Interviewer: What surface does this nanobody cover on its target, a STAS domain-containing protein from Micrococcales?

The target sequence is: MGLIEQAEATGGIDVVSSGGRTCVRMWGEVDGGLRDQASASMALALATTDPVVVDATDVRFIDSSGLAFILQLHLAAAESGQAVTLRDPNRAVLELLEMIGMGEAIVLEHVAPADRPAAS

The starting nanobody is: QLQLQESGPGLVKPSETLSLTCTVSGGSVSARFVYWSWIRQPPGKGLEWIGHIVYGRLTFYNPSLKNRVTISVDTSKNQFSLKLSSVTAADTAVYYCARLNLEEGLELSRGQGTLVTVSS

A model of the two together, with the target as the first chain:
């Protein structure tokens, strides 16, 4: 099995549901190579009306394809009335959102309001 | 071909309402999987997300501005608009309307921008 054939080992997307919440987990390198996992995760997350958490804690890299998936989920959930929050303690997703002028477009989970001006 | 054009007054007095309209051609403001967004850039600062509207009805606003912002759509004119009330000098910025299309990946289209100065 060649190194290229192990691209799946570089990142992933899956879904864990419990306690009336759906967690869409992302990790590693999140790019267009994860299209099938993204589609499956979208279908599972939208199969209920439960709140969704996009958990990017373990993302090391994300590109425009990965960001598009997150925004597609956010948009589709908005149509169905599902709340979506983002958990991104390492700011991998947030930095990309900020670059396109959308830095506060998704509600953050477990993030205290910024201490007015960004940290001193 | 998609085109976005901001229009509205370039000078607004303090305490008044800033009002801008984005005219869309080459696409529909009712399109699915599209965020219709307002973004601004104060002098010498980065981009700040103001808010967006999806499906002509669901609005999301920057929490720091939420009590002052209204975004609306006029589907008959294929336009979407921004009203920002109670403006101060801090609201001086270049204002952009934008389309973030998620249908085939992530595609950002932005208008040319219009400078709005808040001054007595």
């Amino acid at each position: 099995m060649g190194l290229i054939e192990q691209a799946e080992a570089t990142g992933g997307i899956d879904v864990v549901s419990s306690g009336g919440r759906t967690c869409v987990r992302m990790w590693g390198e999140v790019d267009g190579g994860l299209r099938d996992q993204a589609s499956a995760s979208m279908a599972l997350a939208l199969a209920t009306t439960d709140p969704v958490v996009v958990d990017a804690t373990d993302v090391r890299f994300i590109d425009s394809s990965g960001l598009a998936f997150i925004l597609q989920l956010h948009l589709a959930a908005a149509e169905s009335g599902q709340a979506v929050t983002l958990r991104d303690p390492n700011r991998a997703v947030l930095e990309l959102l900020e670059m396109i002028g959308m830095g506060e477009a998704i509600v953050l989970e477990h993030v205290a309001p910024a201490d007015r001006p960004a940290a001193s | 071909q998609l085109q976005l054009q901001e229009s509205g007054p370039g000078l607004v007095k303090p305490s008044e309402t800033l009002s801008l309209t984005c005219t869309v051609s080459g696409g529909s403001v009712s399109a699915r999987f599209v965020y219709w967004s307002w973004i601004r850039q104060p002098p010498g600062k980065g981009l700040e997300w103001i808010g967006h509207i999806v499906y002509g009805r669901l609005t999301f606003y920057n929490p720091s501005l939420k009590n002052r912002v209204t975004i609306s759509v006029d589907t008959s004119k294929n336009q979407f608009s921004l009203k920002l009330s109670s403006v101060t000098a801090a609201d001086t910025a270049v204002y952009y309307c934008a389309r973030l299309n998620l249908e085939e990946g992530l595609e950002l289209s932005r208008g040319q921008g219009t400078l709005v100065t808040v001054s007595s």

Designer: It covers a largely hydrophobic helix face, from target L67 through L71 and L75 to the acidic E79, and a neighbouring stretch from I100 to A105. The binder's CDR loops lie mostly along the helix, while its framework meets the loop around target M102. Numbering is sequential along each chain and follows no antibody scheme. All structures and binding changes here are computed predictions, not laboratory measurements.

Interviewer: How does a mutant with binder substitutions Y35R in CDR1 and V54I in CDR2 fare?

Designer: It ranks far lower than the start. Binder Y35 rests against target L71, L75 and M102 and hydrogen-bonds to H74 and the L71 backbone, while binder V54 touches L75. The mutant cannot be placed reliably, and neither substitution can be blamed alone.

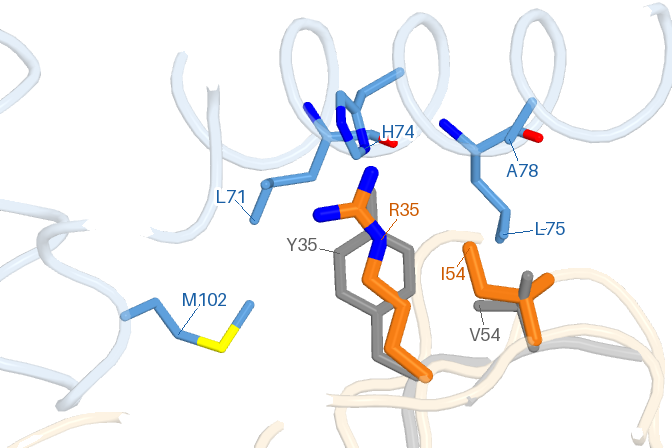
Y35R and V54I are laid onto the earlier pose near target L71, H74, L75 and M102, with old side chains gray, new ones orange and target residues blue. These views use one predicted model apiece and draw its polar contacts as dashes; the description keeps to bonds found in a majority of the models.

Interviewer: What about L108F in CDR3?

Designer: It comes out far behind in the prediction. The leucine lies against target I100, but the mutant has no dependable pose, so contacts cannot explain the drop.

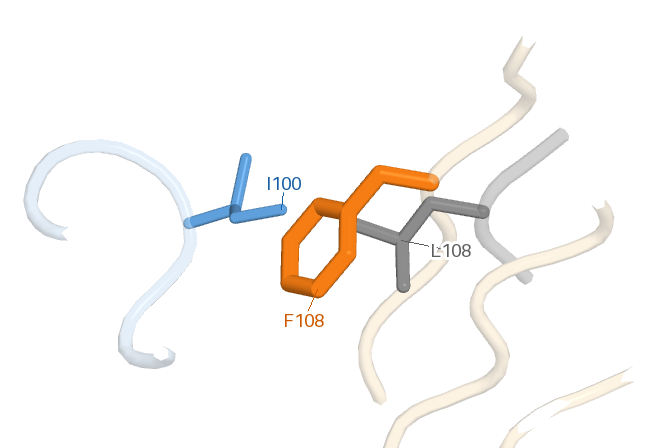
L108F is shown beside target I100.

Interviewer: And F33Y in CDR1?

Designer: That is predicted to be helpful, and it becomes the running best. Phenylalanine only grazes target L75, whereas tyrosine settles against it, probably burying more of that hydrophobic side chain.

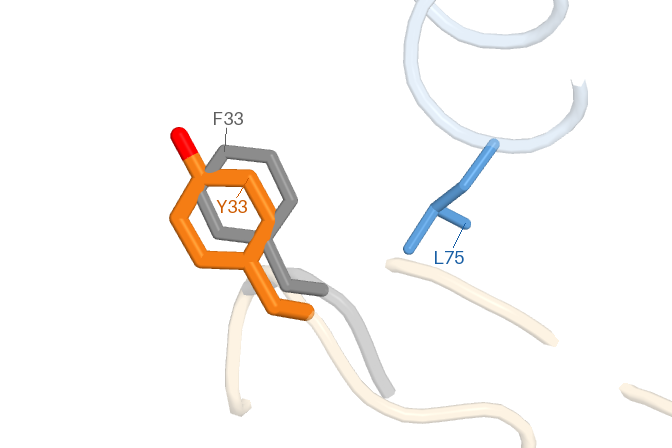
F33Y is shown beside target L75.

Interviewer: What if that position grows again, with Y33W?

Designer: The mutant ranks higher still, so W33 carries forward. Tryptophan keeps the contact with target L75 and adds Q72 and A76. Its broader ring system seems to cover more of the helix.

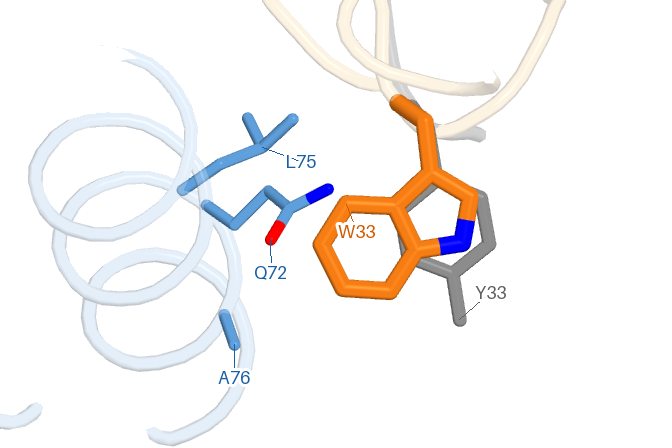
Y33W appears with target Q72, L75 and A76.

Interviewer: With W33 in place, what does L108F do?

Designer: It is inferior to the running best by the score. Either side chain meets target I100, and binder L102 and L106 gain contacts with target A68 and S64, respectively. Nothing there accounts for the loss.

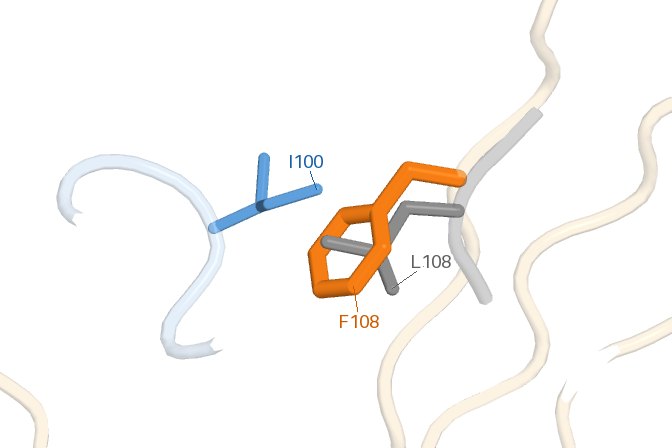
L108F is drawn next to target I100.

Interviewer: How does Y35N compare?

Designer: It is predicted to be very harmful. No trustworthy pose emerges, and here position 35 changes alone. Asparagine is probably too short and polar to fill the tyrosine's place among target L71, L75 and M102.

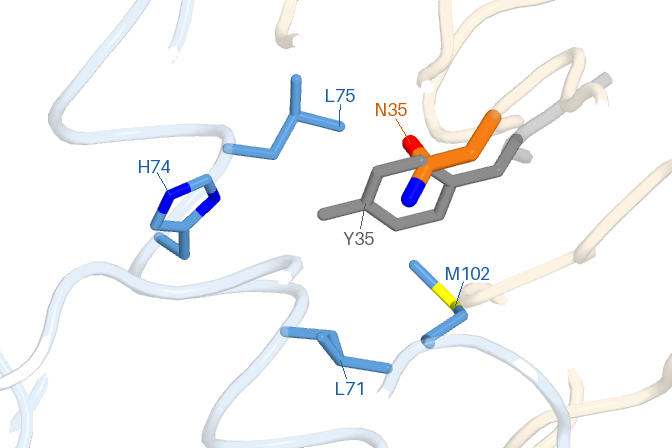
Y35N appears with target L71, H74, L75 and M102.

Interviewer: Over in CDR2, what about Y55N?

Designer: It ranks far lower. The tyrosine lies across target L75 and E79 and hydrogen-bonds to the L75 backbone. Asparagine touches E79 and hydrogen-bonds to it but leaves L75, apparently a poor exchange.

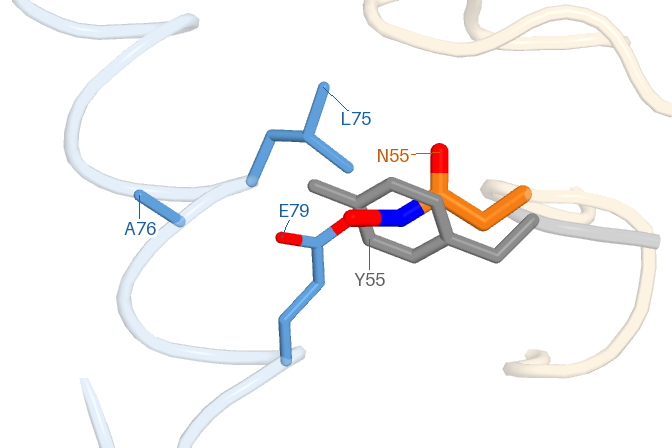
Y55N is shown with target L75, A76 and E79.

Interviewer: And Y35P together with L100G in CDR3?

Designer: The pair falls far behind in the prediction. It removes the tyrosine's ring and hydroxyl along with the leucine that meets target M102, and no reliable pose remains. Lost packing or an altered backbone could be responsible, but the two substitutions cannot be separated.

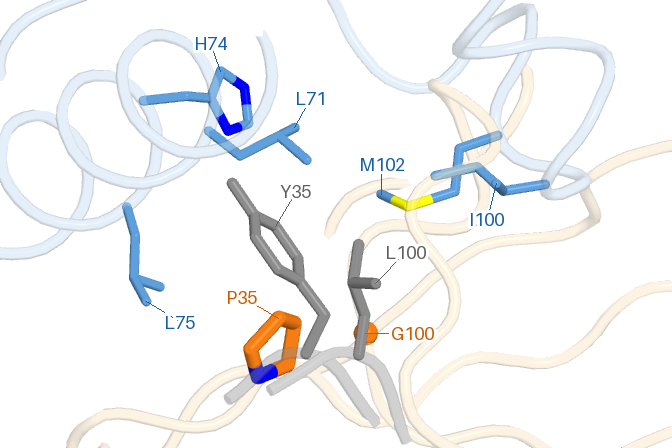
Y35P and L100G are laid onto the earlier pose near target L71, H74, L75, I100 and M102.

Interviewer: What does a positive charge do, with Y55R?

Designer: That mutant is far inferior by the score. Arginine forms a salt bridge with target E79 but gives up the tyrosine's hold on L75. Binder F60 gains target H74, while framework I39 and L47 lose target G101. The charge pair seems unable to repay the lost packing.

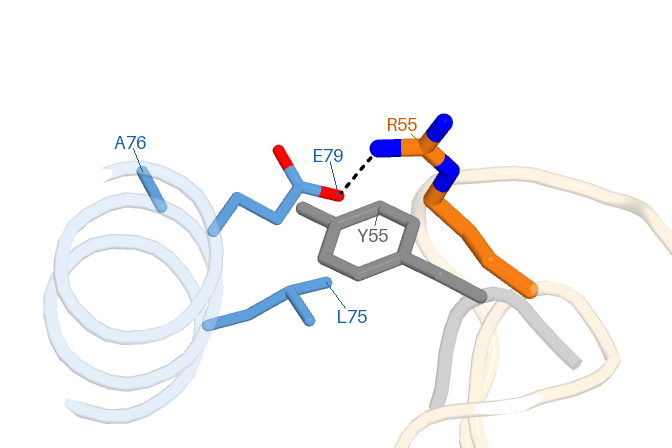
Y55R appears beside target L75, A76 and E79.

Interviewer: And Y55F?

Designer: It is predicted to be harmless, ranking about level, and the running best keeps Y55. Phenylalanine loses the backbone hydrogen bond but still covers target L75 and E79. That suggests the ring matters more than the hydroxyl.

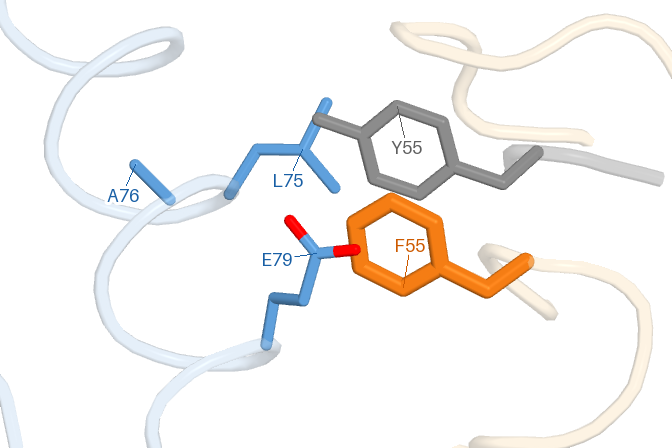
Y55F is drawn with target L75, A76 and E79.

Interviewer: How about a small residue there, Y55S?

Designer: It ranks lower. Serine hydrogen-bonds to target E79, and binder L58 now touches E79 too, but the ring's packing is gone. Losing L75 again looks costly, though the contacts do not establish why serine suffers less than asparagine or arginine.

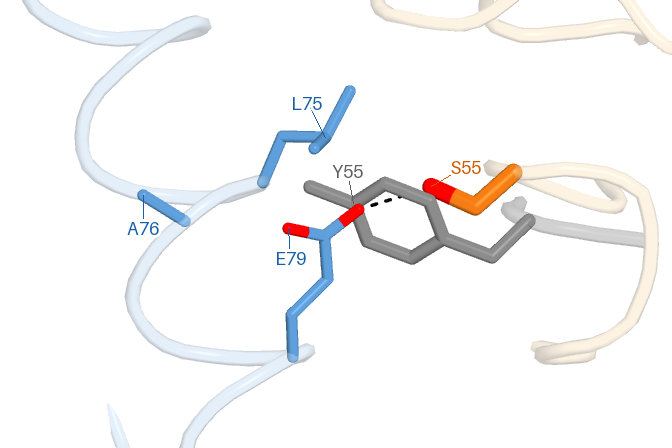
Y55S is shown near target L75, A76 and E79.

Interviewer: What happens with L102F in CDR3?

Designer: It comes out about even in the prediction, so L102 stays. Phenylalanine keeps the contacts with target L71, Q72 and L75, including a backbone hydrogen bond to Q72, and adds A68. Binder F60 and E103 also gain contacts, but binder Y35 and Y55 lose hydrogen bonds, so the changes may cancel.

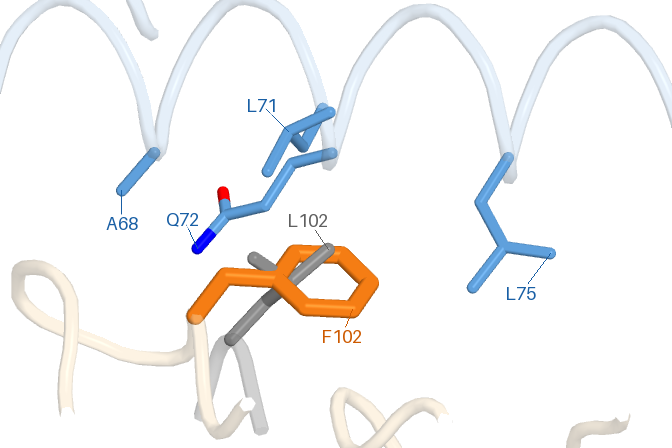
L102F appears with target A68, L71, Q72 and L75.

Interviewer: And L58N in CDR2?

Designer: By the score, it is far inferior. Leucine sits against target A78, whereas asparagine only brushes A78 and E79, and binder Y55 loses its hydrogen bond to the L75 backbone. A nonpolar side chain may help seat this loop on the helix.

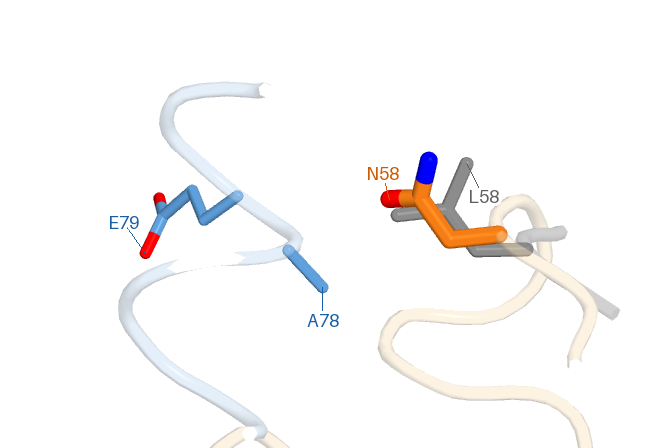
L58N is shown beside target A78 and E79.

Interviewer: What does binder L100I do?

Designer: It comes out ahead in the prediction and becomes the running best. Both isomers touch target M102, and binder L102 gains contact with target A68. Branching nearer the backbone may adjust how CDR3 sits.

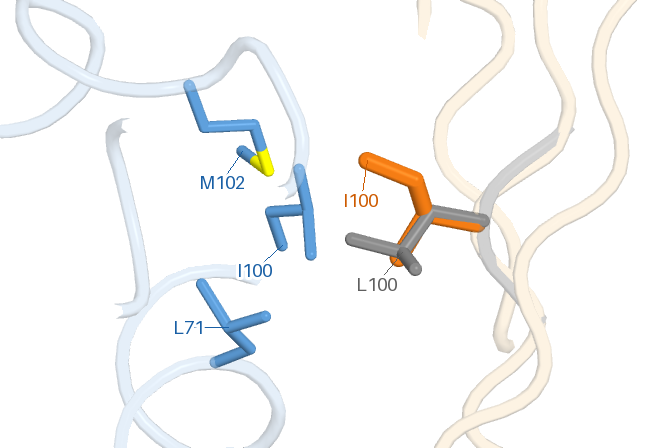
Binder L100I appears with target L71, I100 and M102.

Interviewer: On that background, how does Y35L fare?

Designer: It is predicted to be harmful. Tyrosine here contacts target L71, H74, L75 and M102, with hydrogen bonds to the helix, while leucine hardly reaches L75. The pose shifts: binder W49 and H52 hydrogen-bond to the target backbone at M99 and I100, but binder W33 loses L75, and I39 and L47 lose G101. Hydrophobicity alone seems insufficient here.

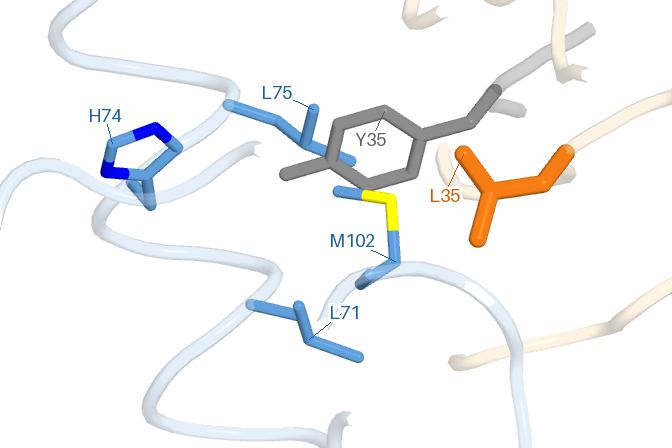
Y35L is drawn with target L71, H74, L75 and M102.

Interviewer: What about binder I100V combined with L108F?

Designer: The mutant is superior by the score, and both substitutions are kept. Valine retains target M102 and adds target I100, which F108 touches just as the leucine does, while binder W33 loses L75. L108F alone ranks lower on earlier backgrounds, so the smaller valine may make room for the ring, but neither substitution can take sole credit.

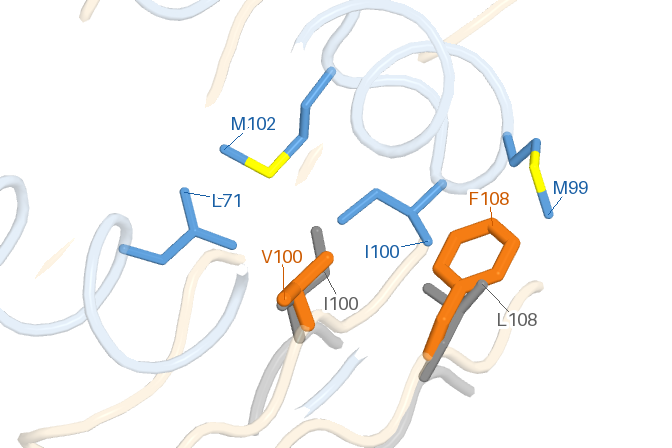
Binder I100V and L108F appear with target L71, M99, I100 and M102.

Interviewer: Which design ranks highest overall?

Designer: That mutant, which comes out far ahead of the start in the prediction and has a confidently modelled interface. It differs from the start by F33W, L100V and L108F.

Its sequence is: QLQLQESGPGLVKPSETLSLTCTVSGGSVSARWVYWSWIRQPPGKGLEWIGHIVYGRLTFYNPSLKNRVTISVDTSKNQFSLKLSSVTAADTAVYYCARVNLEEGLEFSRGQGTLVTVSS

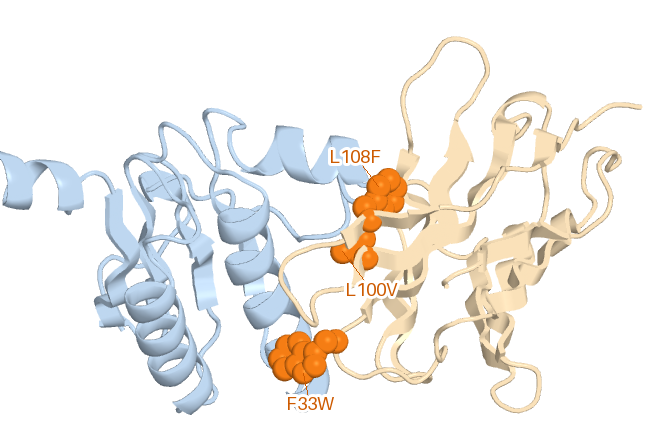
The final complex shows the target in pale blue and the binder in pale orange, with the F33W, L100V and L108F side chains as orange spheres.

Interviewer: So what does this target want from a binder?

Designer: The predictions favor aromatic side chains along the helix around target L75: tyrosine at binder position 35, tyrosine or phenylalanine at 55, and tryptophan at 33, which ends up against target Q72. Leucine is preferred to asparagine at 58, although its contact with target A78 is absent from the final model.

In CDR3 they favor hydrophobic side chains, with leucine or phenylalanine at 102, and V100 paired with F108 over target I100 and M102. Framework I39, L47 and W49 cover the target's loop, and binder R32 pairs with target E79, but no mutant probes their importance.

They disfavor replacing Y35, introducing F108 while binder position 100 is still leucine, and trading the ring at 55 for a hydrogen bond or salt bridge to target E79.